Editing a nanobody against a halobacterial output domain-containing protein

The target is a halobacterial output domain-containing protein, or possibly one domain of it: MAAPSKRSPDPDGDRPSKAIIAAIACHEGVDVTAVEPPAYDPLYSVVDPGALDEIFREHASPTTRVTLTYAGYEVIVFGDGRVEVTDPPTGETVARRFRD

The starting binder is a nanobody of 120 residues: QVQLQESGGGLVQPGGSLRLSCAASGSISSNNRMGWYRQTPGNQRELVATIRIDGATKYADSLKGRFTISRENAENTVYLQMNSLKPEDTAIYYCKYREYRGAASAAYYWGQGTQVTVSS

Folding the sequences together gives this model.
């Protein structure tokens, strides 16, 4: 529902779905706007981004985690507000936060 | 389905230059990324540089602009120009090919590696 009007959170900054895309872009060495069709299937192809964001919207337990694979990367979304995206062959991990 | 052939390694004195090449053959995807990693004994492979088919590049921060990656898409070949080489750059350099296979997956291929030795 609506946040107080005098300080609205950045919708992209509060969403695990956007944090995933930012981490993918970091791995790929491109701007986040380049992680789109036709170069990449949309995140929606593996998970409904709205549903994912809803799982973590509010009082998600810090112990909640969702694991998925996207674009060949292993993605873990943590209830404490962190996303980790790992390239399996190298073990390289990029982390992003969607909540403090 | 994809084979990678590296070349251009060798022995070079400090301050010298080398140009590595990696040619990809086989079933080449229209959405791929190629790049270079290097490995010293006892350590994991570390990123050197990658380049997407559209020309977008990424470099390891530690290389400080001494290395340049480029690609020739008509030949499916990537190049690594290495300038101002230092003994610390001595490693096996591996070409990596990554192609997007769909929303959940990618395929990865590695070359056999080419030795670069920087020594007087």
């Amino acid at each position: 529902m609506a946040a107080p009007s005098k300080r609205s959170p950045d919708p992209d900054g509060d969403r695990p779905s956007k944090a995933i895309i930012a981490a993918i872009a970091c791995h790929e060495g491109v701007d986040v706007t380049a992680v789109e069709p036709p170069a990449y299937d949309p995140l929606y192809s593996v998970v409904d981004p709205g549903a994912l964001d809803e799982i973590f919207r509010e009082h998600a337990s810090p112990t909640t985690r969702v694991t998925l694979t996207y674009a060949g990367y292993e993605v873990i979304v943590f209830g404490d507000g962190r996303v980790e995206v790992t390239d399996p062959p190298t073990g390289e991990t990029v982390a992003r936060r969607f909540r403090d | 389905q994809v084979q990678l052939q590296e070349s251009g390694g060798g022995l070079v004195q400090p301050g010298g230059s080398l140009r590595l090449s990696c040619a990809a053959s086989g079933s080449i995807s229209s959405n791929n990324r190629m790049g270079w990693y290097r490995q010293t004994p006892g350590n994991q492979r570390e990123l050197v540089a990658t380049i997407r088919i559209d020309g977008a590049t990424k470099y390891a921060d530690s290389l400080k602009g001494r290395f340049t990656i480029s690609r020739e898409n008509a030949e499916n070949t990537v190049y690594l120009q290495m300038n101002s080489l230092k003994p610390e750059d001595t490693a096996i350099y591996y070409c990596k090919y990554r192609e997007y296979r769909g929303a959940a997956s990618a395929a990865y291929y590695w070359g056999q590696g080419t030795q670069v030795t920087v020594s007087s």

The site on the target takes in a helix and loop running from Cys26 to Val30, a loop from Pro38 to Asp41, the strands and turn from Thr69 to Tyr73, and a stretch around Asp87 to Glu92. Residues are numbered sequentially along each chain, without an antibody numbering scheme. All structures and outcomes described here are computed predictions, and none has been measured. Each trial edits the best design so far, called the baseline. At first this is the starting nanobody, which cannot be placed on the target with confidence.

The first trial, Ala56→Asp in the binder's CDR2 loop, is predicted to be deleterious. Neither version has a reliable placement, so contacts cannot explain the difference. Ala56 stays.

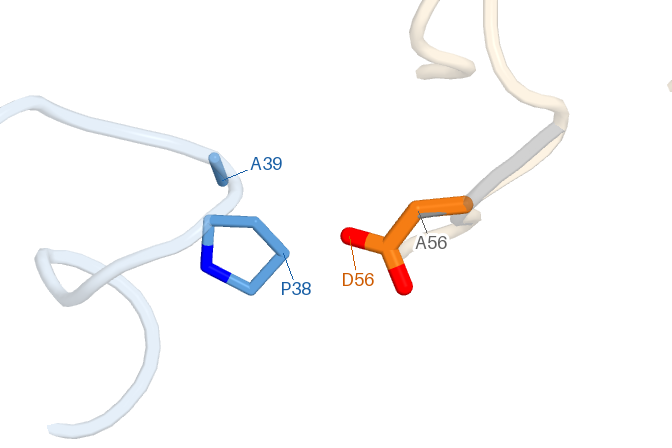
Ala56→Asp near target Pro38 and Ala39, with the old binder laid onto the new pose, the old side chain in gray, the new in orange and target residues in blue. In every panel, a dashed line is a polar contact in that particular model; the text goes by what most predictions agree on, which may be fewer bonds.

Arg98→Lys, in CDR3, is expected to enhance affinity greatly. The nanobody now adopts a well-defined pose, in which Lys98 forms a salt bridge with target Glu28 and hydrogen bonds to target Tyr73 and the backbone of target Ala71. Both side chains are positive, so the difference probably lies in shape: the compact amino group of lysine may fit among these partners where the broad guanidinium of arginine cannot. Lys98 enters the baseline.

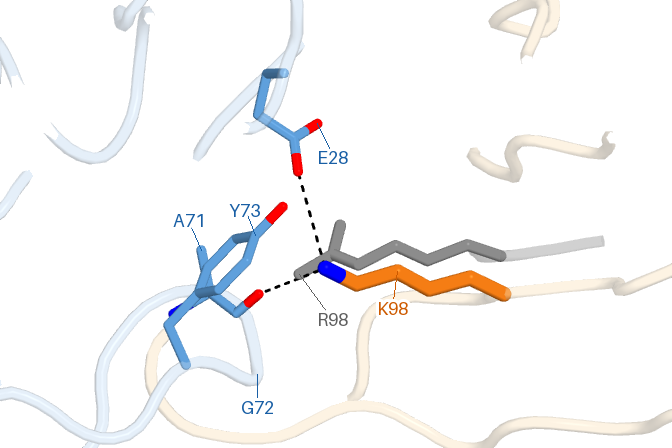
Arg98→Lys with target Glu28, Ala71, Gly72 and Tyr73.

Thr57→Ser, in CDR2, is predicted to be strongly deleterious. Thr57 only grazes target Gly29, yet without its methyl group the pose becomes uncertain. So light a contact does not explain the result, though the branched threonine may help hold the local backbone in shape. The edit is discarded.

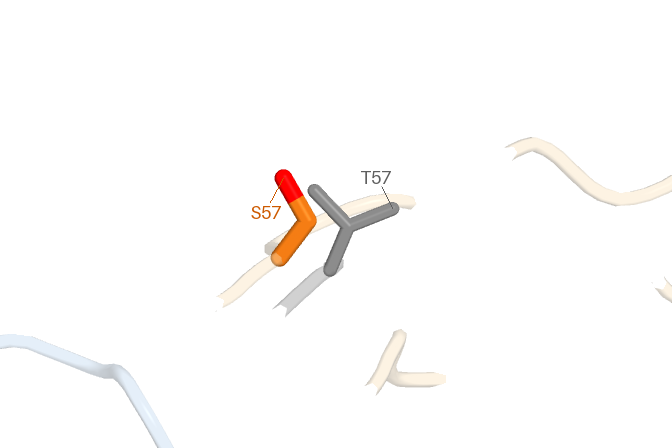
Thr57→Ser, with no target residue close enough to be drawn.

In CDR3, Ala106→Gly is expected to reduce affinity sharply. Ala106 brushes target Gly72, whereas the glycine variant has no dependable placement. Glycine allows more backbone conformations and may loosen the loop, so the loss need not come from the contact itself. Alanine is kept.

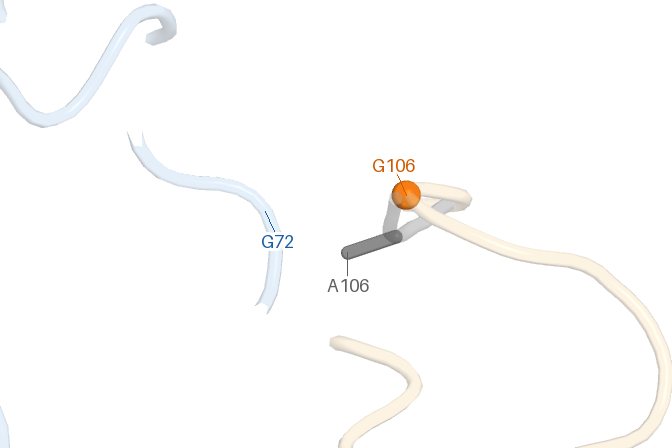
Ala106→Gly beside target Gly72, with the variant laid onto the earlier design's pose.

Tyr108→Arg, also in CDR3, is predicted to be highly deleterious. Tyr108 hydrogen bonds to the backbone of target Gly72 and rests against target Pro89; with arginine, no clear binding mode emerges. Aromatic rings pack well against proline, and a flexible, charged side chain is probably a poor substitute. Tyr108 remains.

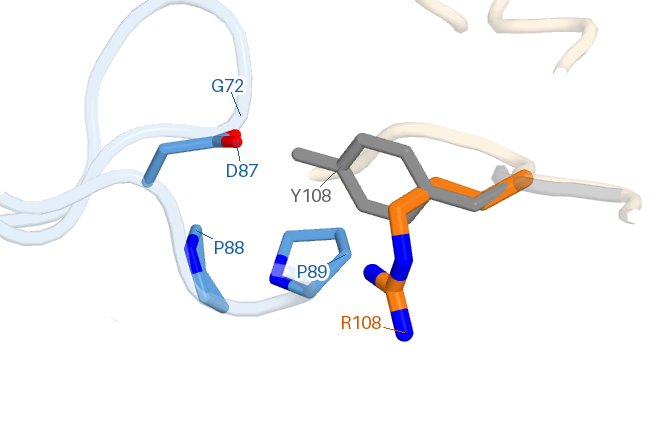
Tyr108→Arg with target Gly72, Asp87, Pro88 and Pro89, the variant laid onto the earlier design's pose.

The CDR2 edit Lys58→Arg is predicted to be beneficial. Lys58 hydrogen bonds to the target backbone at Cys26 and His27 and lies against target Gly29. Arginine gives up the Cys26 bond but keeps the rest, packs against His27 and adds a salt bridge to target Glu92. Nearby, binder Arg52 comes into contact with target Val30. The longer, forked side chain at position 58 seems able to span the helix backbone and the acidic residue together. Arg58 joins Lys98 in the baseline.

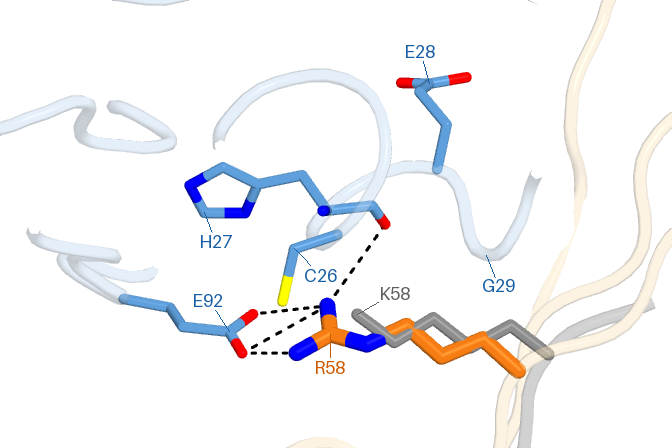
Lys58→Arg with target Cys26, His27, Glu28, Gly29 and Glu92.

Ala56→Ser is expected to reduce affinity greatly. In the current baseline, this CDR2 alanine lightly touches target Gly29 and Val30, and adding a hydroxyl leaves the pose unresolved. Together with the aspartate result, this suggests that polar groups are poorly tolerated here, perhaps because the neighboring valine is nonpolar. The baseline is unchanged.

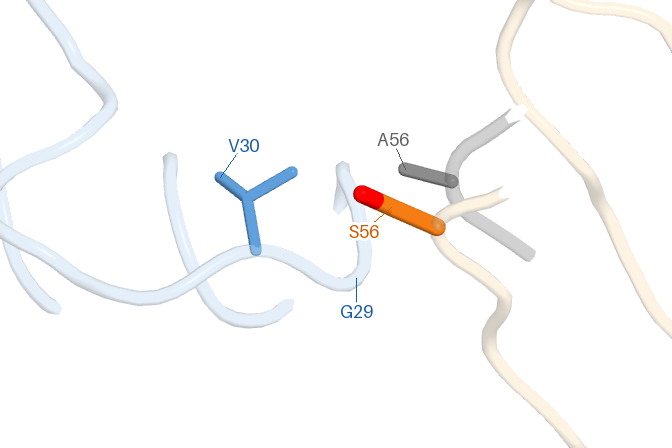
Ala56→Ser beside target Gly29 and Val30.

Asp54→Gly, in the same loop, is predicted to be strongly deleterious. Asp54 makes no persistent contact with the target, so the interface does not explain why the variant cannot be placed reliably. Glycine may make the CDR2 turn too mobile. Asp54 is retained.

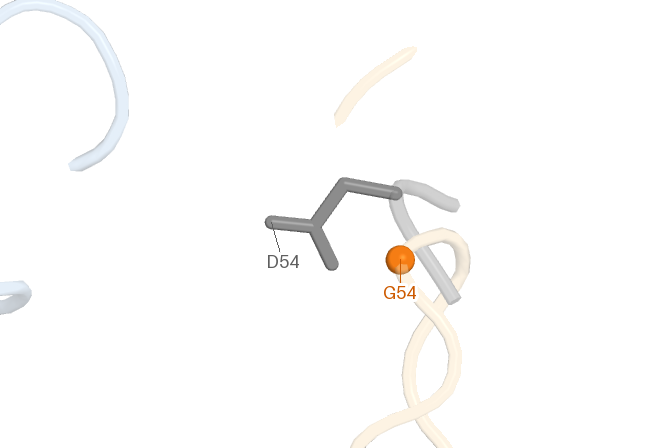
Asp54→Gly, with no target residue near enough to show.

With Arg58→Asn in CDR2, a large reduction in affinity is expected. Arg58 links the target's His27 and Gly29 to its Glu92, and the variant has no settled pose. Asparagine can donate hydrogen bonds, but it lacks the charge for the salt bridge and is probably too short to span these residues. Arginine stays.

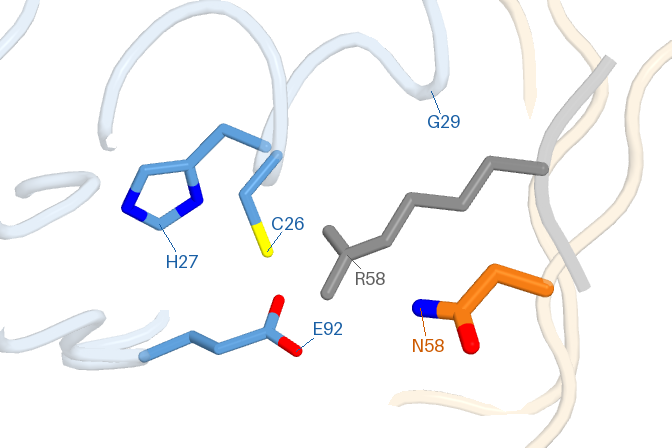
Arg58→Asn with target Cys26, His27, Gly29 and Glu92.

Lys98→Arg restores the starting CDR3 residue and is predicted to be highly deleterious. The lysine's network with target Glu28, Ala71 and Tyr73 gives way to an uncertain placement. Arg58 apparently cannot compensate, which supports the idea that position 98 needs a particular shape as well as a charge. Lys98 is kept.

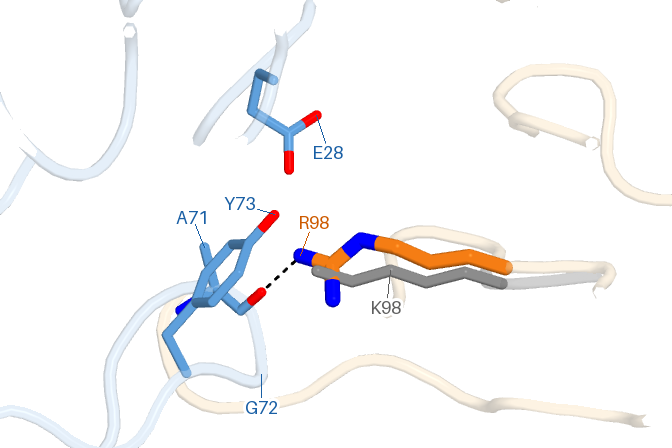
Lys98→Arg with target Glu28, Ala71, Gly72 and Tyr73.

Further along CDR3, Ala103→Met is expected to reduce affinity markedly. Ala103 nestles against target Asp41 and Ser45, while its backbone hydrogen bonds to Asp41 and to the backbone of target Ala71. The methionine variant has no reliable pose. Backbone hydrogen bonds require a close approach, which a long side chain would plausibly obstruct. The edit is dropped.

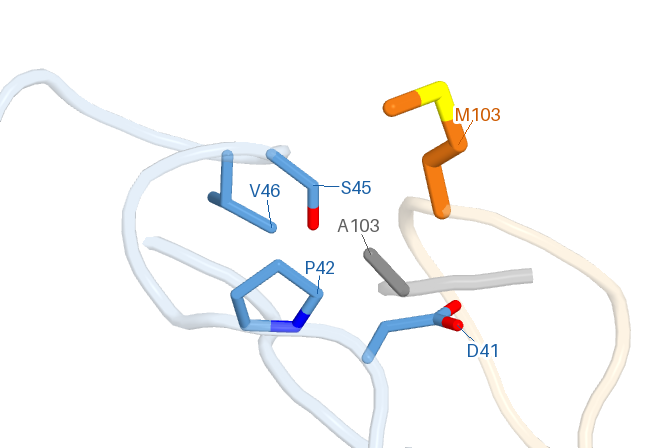
Ala103→Met with target Asp41, Pro42, Ser45 and Val46.

The neighboring edit, Ala104→Met, is predicted to be strongly deleterious. Ala104 sits against target Thr69 and pairs its backbone with that of target Ala71 and Gly72. Methionine again leaves the complex ill defined, suggesting that this stretch of CDR3 has little room for bulk. Ala104 remains.

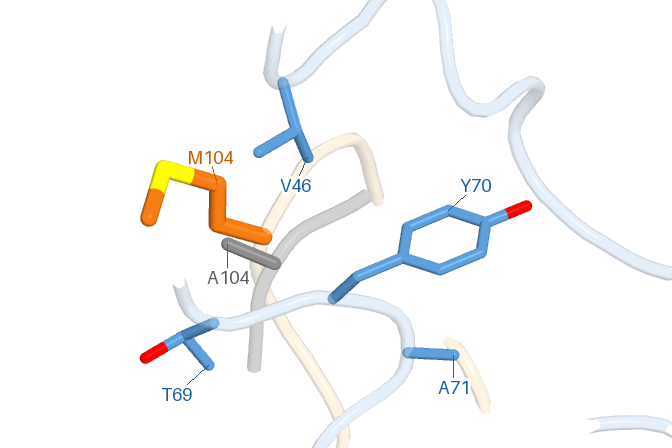
Ala104→Met with target Val46, Thr69, Tyr70 and Ala71.

Arg33→Leu, in CDR1, is expected to enhance affinity greatly. Arg33 lies against target Glu28, forming a salt bridge with its side chain and a hydrogen bond to its backbone, whereas leucine hardly reaches it. The local contacts thus look poorer, but others rearrange. Binder Arg52 leaves target Val30 and forms its own salt bridge with Glu28, binder Arg58 gains packing against target Cys26, and binder Lys96 loses its packing against target Pro89.

One interpretation is that Arg33 crowds the region around target Glu28 with positive charge, and that a smaller, neutral residue lets a better-placed arginine take over. The value of a salt bridge can depend on what would replace it. Leu33 is carried forward with Arg58 and Lys98.

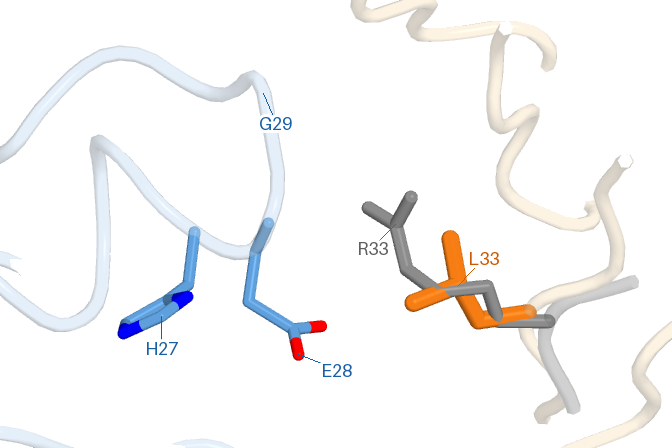
Arg33→Leu with target His27, Glu28 and Gly29.

In CDR2, Arg58→Pro is predicted to be highly deleterious. In this baseline, Arg58 hydrogen bonds to the target backbone at Cys26 and His27, packs against both and against target Gly29, and pairs with target Glu92. Proline, with neither a charge nor a hydrogen bond donor, keeps only a glancing contact with Gly29. Binder Leu33 now packs against target Glu28, and binder Thr50 hydrogen bonds to that residue's backbone, but these gains evidently fall short. Arg58 stays.

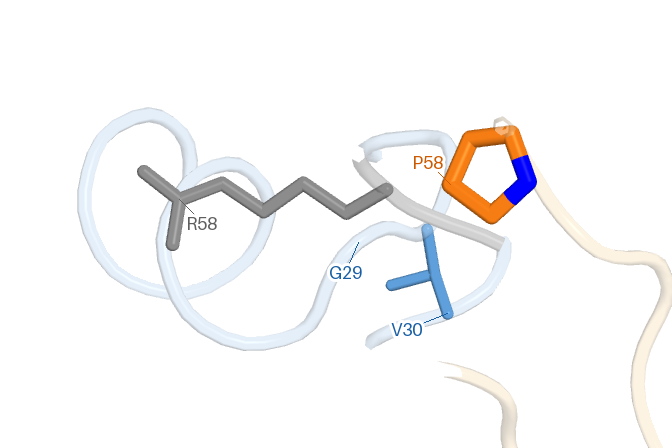
Arg58→Pro near target Gly29 and Val30, with the old binder laid onto the new pose.

Tyr100→Leu, in CDR3, is expected to reduce affinity sharply. Tyr100 hydrogen bonds to target Glu28 and packs among target Glu28, Tyr40 and Ala71. With leucine the placement becomes uncertain, probably because a hydrophobic side chain alone cannot replace a flat ring tipped with a hydroxyl. Tyrosine is retained.

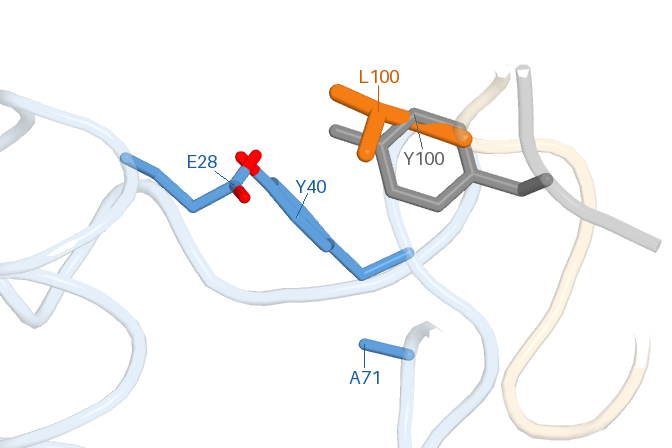
Tyr100→Leu with target Glu28, Tyr40 and Ala71.

Ala106→Ile, in the same loop, is predicted to be strongly deleterious. The variant has no well-defined pose, a result that alanine's faint contact with target Gly72 does little to explain. Since glycine also fares poorly, alanine may restrain the loop without crowding it. The edit is discarded.

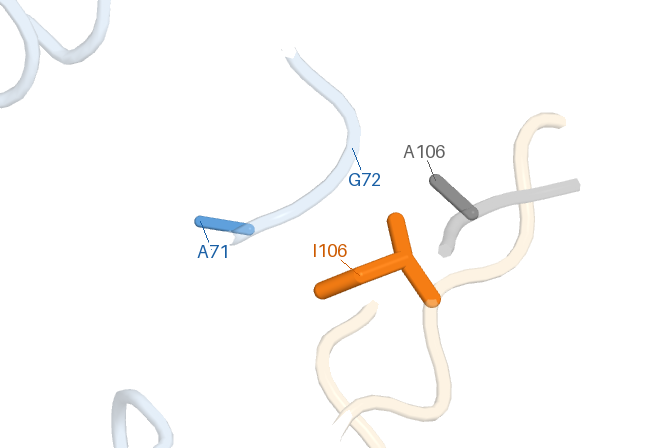
Ala106→Ile beside target Ala71 and Gly72.

The best design overall carries Arg33→Leu/Lys58→Arg/Arg98→Lys. It has a confidently modelled interface and is expected to bind far more strongly than the starting nanobody.

Its sequence is: QVQLQESGGGLVQPGGSLRLSCAASGSISSNNLMGWYRQTPGNQRELVATIRIDGATRYADSLKGRFTISRENAENTVYLQMNSLKPEDTAIYYCKYKEYRGAASAAYYWGQGTQVTVSS

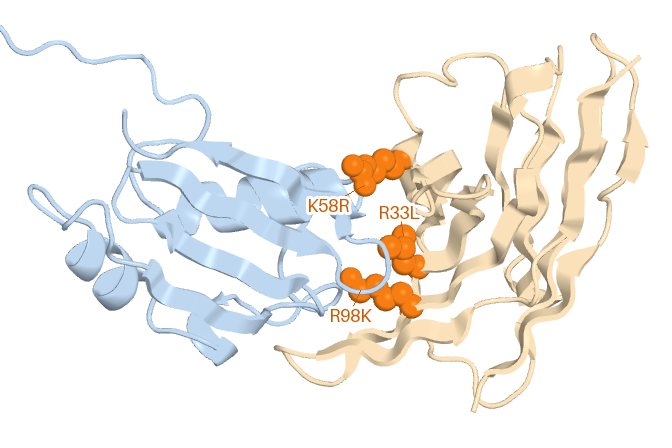
The whole final complex, with the target in pale blue, the binder in pale orange and the side chains that differ from the start as orange spheres.

The predictions favor a binder that surrounds target Glu28 with well-fitted partners: lysine at position 98, which also reaches target Ala71 and Tyr73, tyrosine at 100 and arginine at 52, with leucine preferred to another arginine at 33. At binder position 58 they favor arginine, which spans the target's Cys26 and His27 backbone and its Glu92. Small alanines at 103 and 104 suit the close backbone pairing with the target's Ala71 and Gly72 turn, and tyrosine at 108 suits target Pro89.

Other modelled contacts are untested by edits. Binder Asn31 hydrogen bonds to the backbone of target Ala39, and binder Lys96 pairs with target Asp87. In the binder's framework, Tyr37 rests on target Thr90, and Trp110 on target Pro89 and Thr90.

Within the binder, the predictions disfavor arginine at 98 or 108, leucine at 100, asparagine or proline at 58, methionine's bulk at 103 or 104, and polar replacements for Ala56. They also favor keeping Asp54, Thr57 and Ala106, which touch the target little or not at all but may shape the loops that do.